The starting design is a nanobody that rests all three of its binding loops (CDRs) against 5-formyltetrahydrofolate cyclo-ligase from Bacteriovorax.

Target: MGTKTELRLALKQKLGVLNESEQLKLSQKLSSNLRQLLNDLGVIQKNLVIGVYAPIEREPKWFTSLDESFHKLTAYPAFESGVMLFKKATLSELVESQDFGVTIFGPKAQAQVVEPQVLLIPGLGFGTKGERLGRGKGFYDRYLESHPVIKIGVAFEMQMENDIPTEAHDIKMDFVVTDQEVYITNR

Starting nanobody: DVQLVESGGGSVQAGGSLRLSCAASGKIPLAYLIGWFRQAPGKEREGVAAGNFFLGITYYADSVKGRFTVSLDNAENTVYLQMNSLKPEDTALYYCAAFFPSGGFGSGKVKLAYWGQGTQVTVSS

Predicted complex (target, then binder):
């Protein structure tokens, strides 16, 4: 049993104690920190398209402190022939689909393909130096390998871990935004 | 790691022009600004012009807007500062920097910065 497998289980259990009210309160704090970071980067002022995610279960609801002008700038993951790409859409435009044996919400097939320069990236755990422990499917890892982007890890503070196993070629986040802090990673 | 080397400084009469260069080596994080600060004798360091060239965003101090232009040559991995209509008050040691894009640019108090050694610009009346 690998150390990553044990850590994933522990983080899922830790997140499992959050109820919806607690998740929303933490998400509001996180979203406020995210808004400040996006403003500092100039993303909001320049109306740049940002790659985001549709939150599942206990993932942070990154959008809760962002206004309507931001929601027009989003792109969501889609999967074509097993390859992840991004399509411009708002949260309300997402539809159910079946990808890799799971039901997910994603953009309509006819939505415009775009290449965001900034991505919000979910995960089960993050380190203060930008380490990321994903759910184990490798979609973001493969996308990031061929797409230069500013990488913003998004997680609750309880998901921060000092001892995430990494390899030299693992892709690290440029920032990690939590309900308590914005971590600026040094590379 | 990251090294920044400035060049192009010198002396010029008021109203003249200079072009500063900042050659970068190493990998600058995509989220960083790269640009120019200056420090005149007896004054605090201040931001002049900077950009995030991956995102296509530029910033200028009010005192230089319309006179100075910051740009990037991707082929040379070099950031330029074109300085036109120079004034004696532009006399300063000019530094290239790569830094985190948060508050502090205008005041010269930036975070997580890589600095060059500086190049002198002197504008005579």
């Amino acid at each position: 049993m690998g150390t990553k497998t044990e850590l994933r289980l522990a983080l899922k259990q830790k997140l499992g104690v959050l109820n919806e009210s607690e998740q929303l309160k933490l998400s509001q704090k996180l979203s406020s920190n995210l808004r400040q970071l996006l403003n500092d980067l100039g993303v909001i002022q320049k109306n740049l398209v940002i790659g985001v995610y549709a939150p599942i279960e206990r993932e942070p609801k990154w959008f809760t402190s962002l206004d309507e002008s931001f929601h027009k700038l989003t792109a969501y993951p889609a999967f074509e022939s097993g390859v992840m790409l991004f399509k411009k859409a708002t949260l309300s435009e997402l539809v159910e689909s079946q990808d890799f044996g799971v039901t997910i919400f994603g953009p309509k097939a006819q939505a415009q393909v775009v290449e965001p320069q900034v991505l919000l990236i979910p995960g089960l755990g993050f380190g203060t130096k930008g380490e990321r422990l994903g759910r184990g499917k490798g979609f973001y890892d493969r996308y990031l390998e061929s797409h230069p982007v500013i990488k913003i890890g998004v997680a609750f503070e309880m998901q921060m871990e000092n001892d995430i196993p990494t390899e030299a070629h693992d892709i690290k986040m440029d920032f990690v935004v939590t309900d308590q802090e914005v971590y600026i990673t040094n590379r | 790691d990251v090294q920044l080397v400035e060049s192009g400084g010198g002396s010029v009469q008021a109203g003249g022009s200079l072009r500063l260069s900042c050659a970068a080596s190493g990998k600058i994080p995509l989220a960083y600004l790269i640009g120019w600060f200056r420090q005149a004798p007896g004054k605090e360091r201040e931001g002049v012009a900077a950009g995030n060239f991956f995102l296509g965003i530029t910033y200028y101090a009010d005192s230089v807007k319309g006179r100075f232009t910051v740009s990037l040559d991707n082929a040379e991995n070099t950031v330029y500062l074109q300085m036109n209509s120079l004034k004696p008050e532009d006399t300063a040691l000019y530094y290239c920097a790569a830094f985190f894009p948060s508050g502090g640019f205008g005041s010269g108090k930036v975070k997580l910065a890589y600095w060059g050694q500086g190049t002198q610009v002197t504008v005579s009346s």

Numbering runs sequentially along each chain, not by an antibody scheme. CDR1 and CDR2 meet a largely hydrophobic patch around the target's Pro148, Val149 and Ile150, while CDR3 lies against its helical Leu41 and strand residues Phe175 and Ile184. Every structure here, and every verdict on binding, is computed rather than measured. All mutations are in the binder.

## Step 1: L30I and S102Y

Leu30 in CDR1 packs against the target's Pro148 and Val149, and Ser102 in CDR3 grazes its Asp40. What happens to predicted affinity with L30I and S102Y?

It falls, and no reliable pose emerges. Isoleucine branches nearer the backbone than leucine and may fit less well, but either mutation could be responsible.

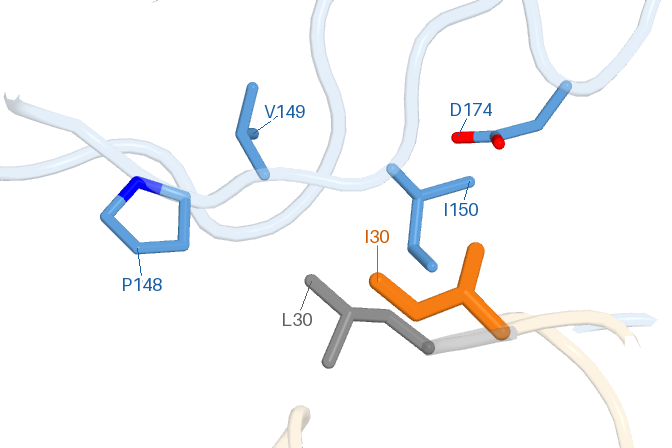
L30I beside target Pro148 and Val149, with the old side chain gray, the new one orange and target residues blue. These views use one predicted model apiece and draw its polar contacts as dashes; the text follows the consensus of the predictions, so the two can differ.

## Step 2: F54T and Y59R

In CDR2, Phe54 lies against the target's Gln117, Pro148, Val149 and Ile150, and hydrogen-bonds to Gln117 through backbone. Tyr59 skims target residues 40 to 42. With F54T and Y59R, is the binder predicted to hold on any differently?

Yes, it holds far less well and has no dependable placement. Threonine probably cannot cover the ring's broad footprint, though the new arginine may also contribute.

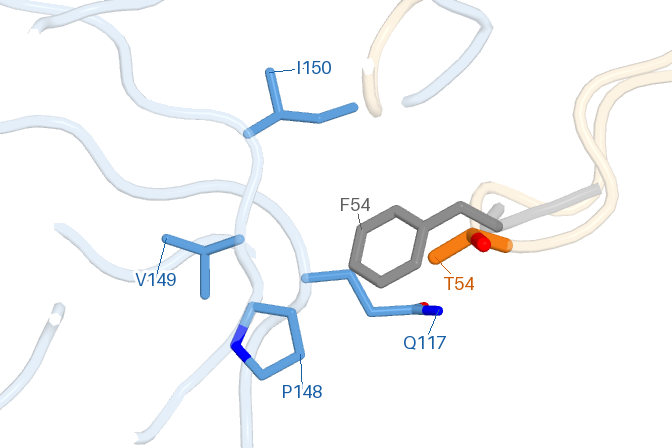
F54T, overlaid on the earlier pose, near target Gln117, Pro148, Val149 and Ile150.

## Step 3: F100W and L112E

In CDR3, Phe100 rests on the target's Phe175 and Ile184, and Leu112 shares Ile184. Do F100W and L112E sacrifice predicted binding strength?

Yes, a great deal, and the pose becomes uncertain. Tryptophan may be too bulky here, but its effect cannot be separated from glutamate's.

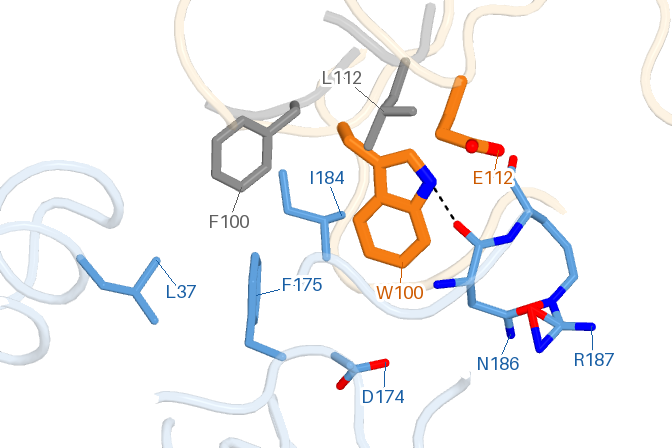
F100W and L112E near target Phe175, Ile184 and Arg187.

## Step 4: L30T and L55F

Leu30 meets the target's Pro148 and Val149, while Leu55 in CDR2 nestles among its Leu48, Gln117 and Ile150. Would you expect L30T with L55F to be affinity-enhancing, affinity-reducing or neutral?

The prediction is strongly affinity-reducing, with no trustworthy pose. Threonine offers less nonpolar surface, and a rigid ring may crowd the space Leu55 fills.

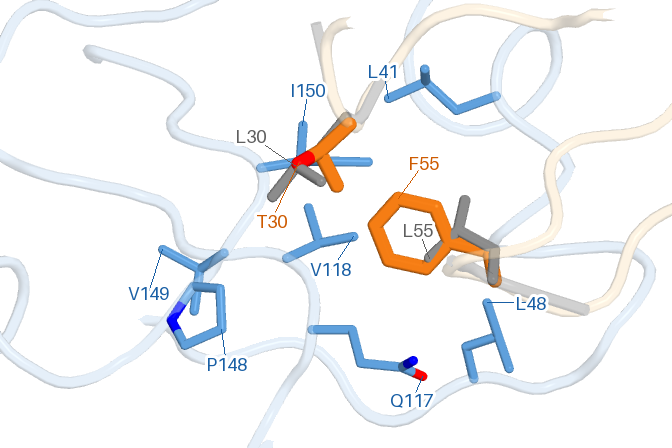
L55F and L30T, overlaid on the earlier pose, near target Leu48, Gln117, Pro148 and Ile150.

## Step 5: A31G and L112Y

Ala31 in CDR1 tucks against the target's Ile150 and Phe175, and Leu112 touches its Ile184. How does predicted affinity respond to A31G and L112Y?

It drops sharply, leaving the binder's position unresolved. Glycine removes a packing methyl group and loosens the backbone, a plausible cost, although tyrosine's bulk could matter too.

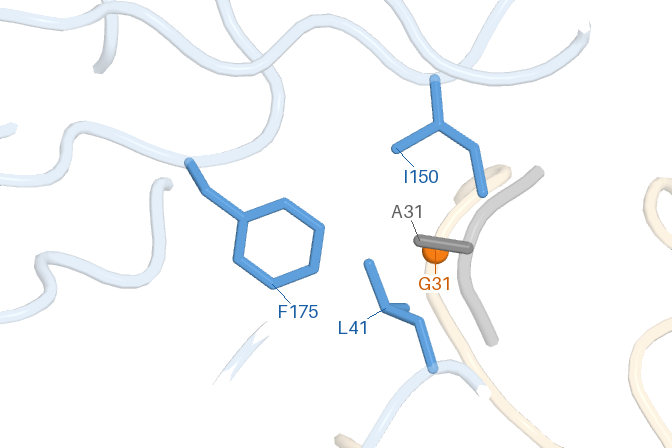
A31G near target Ile150 and Phe175.

## Step 6: Y59F and P101L

Tyr59 lightly touches the target's Asp40, Leu41 and Gly42, and Pro101 in CDR3 sits on its Leu41. Does swapping in Y59F and P101L change the modelled grip?

Yes, it weakens greatly, and no convincing pose remains. Proline may be bracing CDR3, though the loss of tyrosine's hydroxyl could also count.

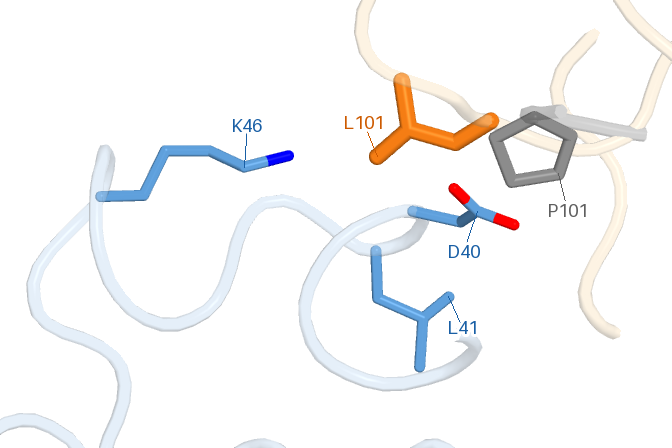
P101L near target Asp40, Leu41 and Lys46.

## Step 7: L55G and L112N

Leu55 contacts the target's Leu48, Gln117 and Ile150, and Leu112 its Ile184. Do L55G and L112N cost any predicted strength?

Yes, the loss is large, and the binder cannot be placed with confidence. Two hydrophobic side chains go at once, and glycine in particular would likely leave a gap.

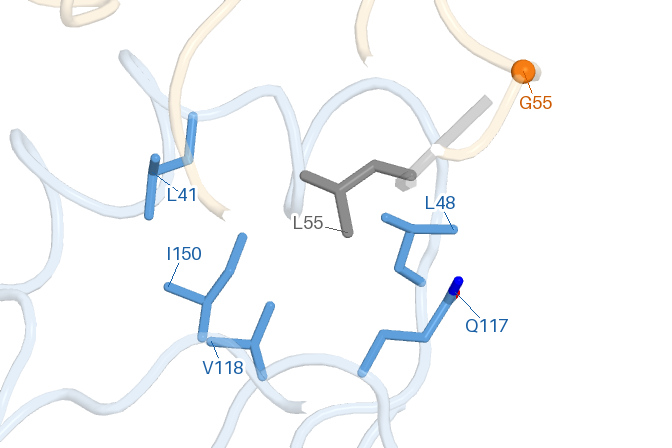
L55G, overlaid on the earlier pose, near target Leu48, Gln117 and Ile150.

## Step 8: F100Y and K111R

Phe100 lies on the target's Phe175 and Ile184, while Lys111 in CDR3 makes no lasting contact. How would you class F100Y with K111R: enhancing, reducing or neutral?

It is predicted to enhance affinity and becomes the current lead. Tyr100 keeps both partners, and Arg111 just reaches the target's Ile184. Such small contact changes do not explain the gain or show which mutation supplies it.

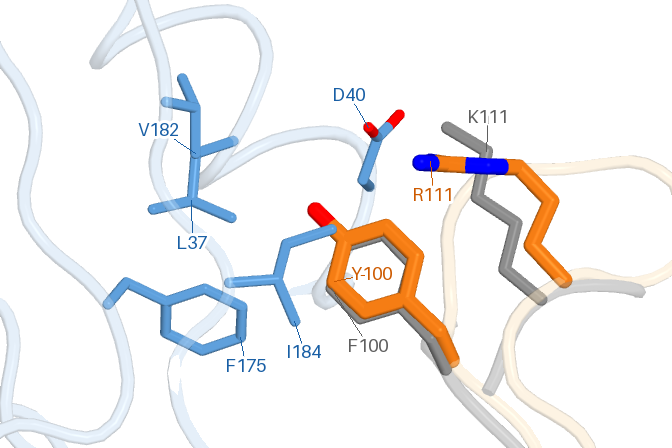
F100Y and K111R near target Asp40, Phe175 and Ile184.

## Step 9: S102Y and L112D

In the current lead, Ser102 brushes the target's Asp40, and Leu112 leans on its Ile184 and Arg187. Where does predicted affinity go with S102Y and L112D?

It falls steeply, so the lead stands. Aspartate gives up nonpolar packing but could in principle pair with arginine. With no reliable pose, contacts cannot explain the result.

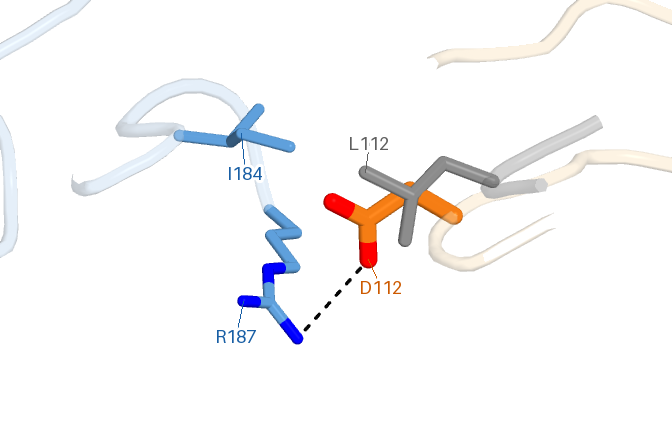
L112D near target Ile184 and Arg187.

## Step 10: Y100I and S102Y

Tyr100 covers the target's Phe175 and Ile184, and Ser102 sits at the edge of its Asp40. With Y100I and S102Y, does the predicted hold change?

Yes, it tightens, and this becomes the current lead. Ile100 keeps both partners, and Tyr102 only grazes Asp40. Elsewhere, Gly103 gains a backbone hydrogen bond to target Asp40, and Arg111 forms a salt bridge with it while packing against Ile184. Pro101 leaves target Leu41.

Perhaps the smaller residue at 100 lets CDR3 settle toward the helix. S102Y also appeared in two losing pairs, so its context seems to matter.

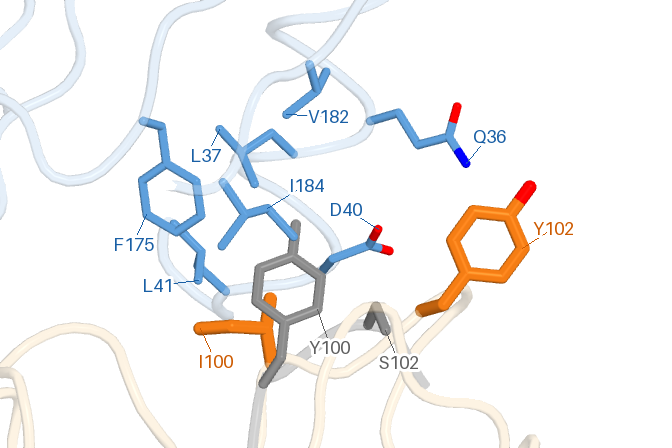
Y100I and S102Y near target Gln36, Asp40, Phe175 and Ile184.

## Step 11: I100F and Y102R

Ile100 packs against the target's Phe175 and Ile184, and Tyr102 skims its Asp40. Is predicted strength sacrificed by I100F and Y102R?

Yes, it declines, and the lead is unchanged. Phe100 adds target Leu41 to its partners and Leu112 gains target Asn186, but Arg102 finds no steady partner and Gly103 loses its bond to Asp40. That bond may be worth more than the extra packing.

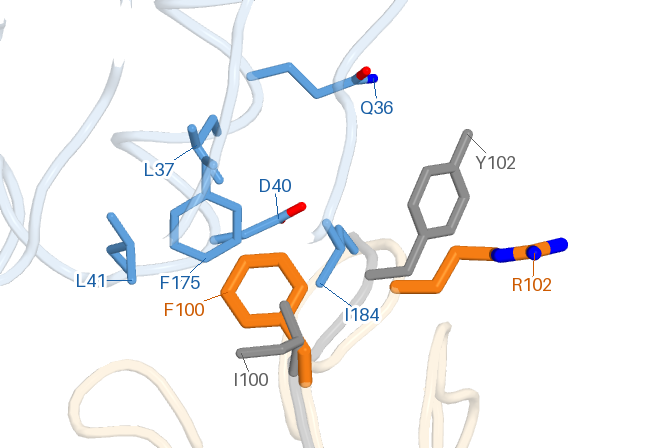
I100F and Y102R near target Asp40, Leu41, Phe175 and Ile184.

## Step 12: L30Y and I57L

Leu30 rests on the target's Pro148 and Val149, and Ile57 in CDR2 on its Gly42 and Lys46. Should L30Y with I57L enhance affinity, reduce it or leave it alone?

The pair is predicted to reduce it and is set aside. Tyr30 keeps both partners, while Leu57 moves to target Leu48. Ala31 picks up target Asp174, and Thr58 and Tyr59 gain hydrogen bonds to target Lys46 and Leu41, respectively. However, Phe54 loses its bond to Gln117 and its packing there and on Ile150, which probably outweighs the gains.

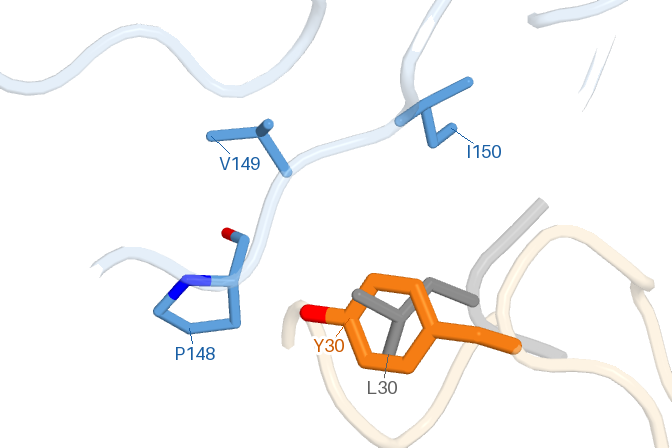
L30Y near target Pro148, Val149 and Ile150.

## Step 13: L30P and I100F

Leu30 contacts the target's Pro148 and Val149, and Ile100 its Phe175 and Ile184. What do L30P and I100F do to predicted affinity?

They lower it greatly, and no pose is convincing. Phe100 has been accommodated before, so proline distorting CDR1 is a reasonable suspicion, though both pairs containing I100F have lost ground.

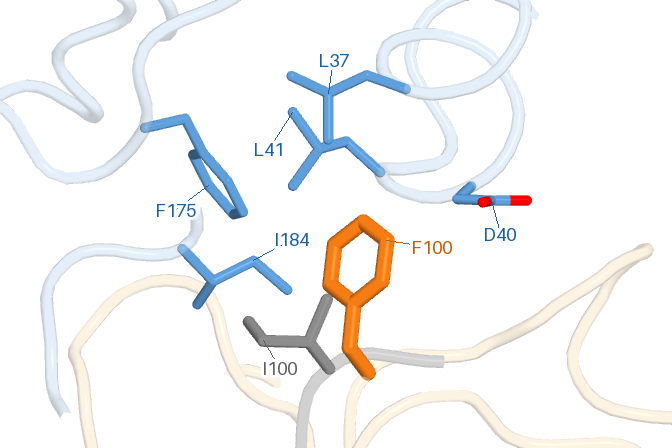
I100F near target Leu41, Phe175 and Ile184.

## Step 14: K27D and L112D

Lys27 in CDR1 has no steady target contact, and Leu112 packs against the target's Ile184. If we swap in K27D and L112D, is the modelled grip any different?

Yes, it strengthens, giving a new current lead. Asp112 forms a salt bridge with target Arg187, while Asp27 stays clear of the interface. Tyr102 now packs against target Gln36, and Gly104 adds a backbone hydrogen bond to target Asp40, although Arg111 leaves Ile184.

The salt bridge is a likely contributor, but K27D may help indirectly. L112D accompanied a large loss in step 9, so any benefit may depend on the reshaped CDR3.

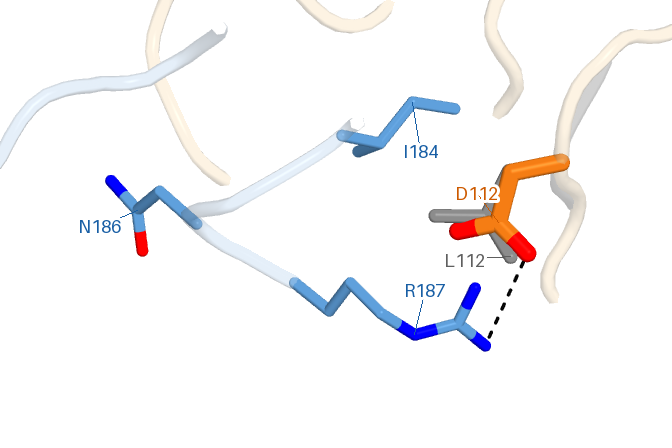
L112D near target Ile184, Asn186 and Arg187.

## Step 15: I57D and Y114N

Ile57 lies against the target's Gly42 and Lys46, and Tyr114 in CDR3 brushes its Arg187. Do I57D and Y114N give up predicted strength?

Yes, a lot, so the lead stays. The variant adopts a different pose, where Asp57 forms salt bridges with target Lys151 and Arg187 but sits near the like-charged Asp174. Asn114 has no steady contact. Losing Ile57's nonpolar packing may help dislodge the binder, and the new salt bridges apparently do not compensate.

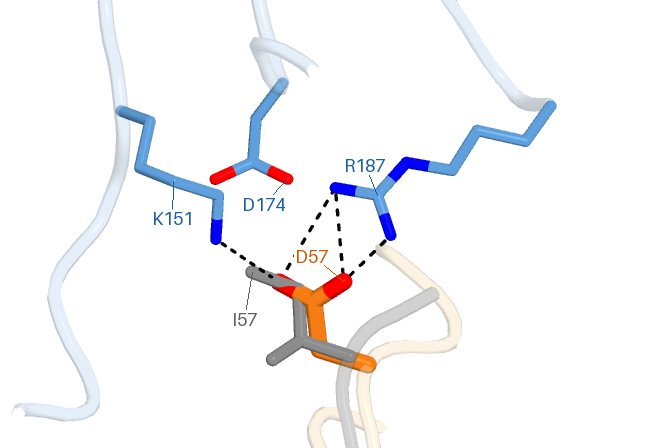
I57D near target Lys151, Asp174 and Arg187, with the earlier binder overlaid on the variant's pose.

## What this target wants

The best design comes from step 14 and carries K27D, F100I, S102Y, K111R and L112D. Its predicted binding is far better than the start's, and its interface is modelled with confidence.

Final nanobody: DVQLVESGGGSVQAGGSLRLSCAASGDIPLAYLIGWFRQAPGKEREGVAAGNFFLGITYYADSVKGRFTVSLDNAENTVYLQMNSLKPEDTALYYCAAFIPYGGFGSGKVRDAYWGQGTQVTVSS

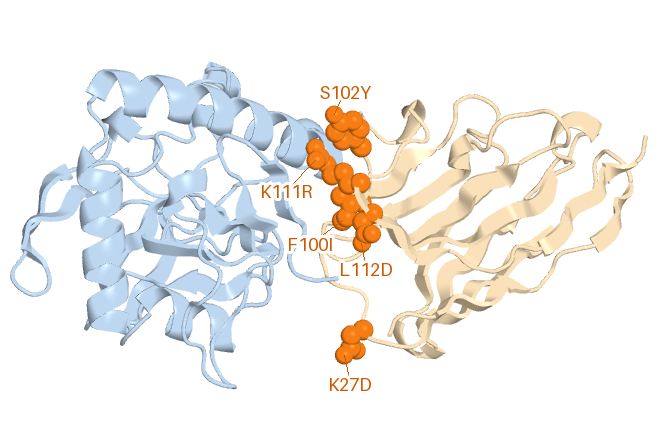
The whole final complex, with the target pale blue, the binder pale orange and side chains that differ from the start as orange spheres.

The predictions favor keeping the binder's hydrophobic center: Leu30 on target Pro148, a small Ala31 on Ile150 and Phe175, aromatic Phe54 across Gln117 and residues 148 to 150, Leu55 by Leu48, and Ile57 by Gly42 and Lys46. Every variant altering these positions scores worse, though always with two mutations present.

In CDR3, they favor a compact, nonpolar Ile100 on target Phe175, followed by Pro101 and by Tyr102 against target Gln36. Polar partners complete the fit: the Gly103 and Gly104 backbones and positive Arg111 engage target Asp40, while negative Asp112 meets target Arg187.

They argue against hollowing out, crowding or charging the hydrophobic center, against trading away the backbone bonds to target Gln117 and Asp40 for other contacts, and against judging a mutation apart from the loop around it.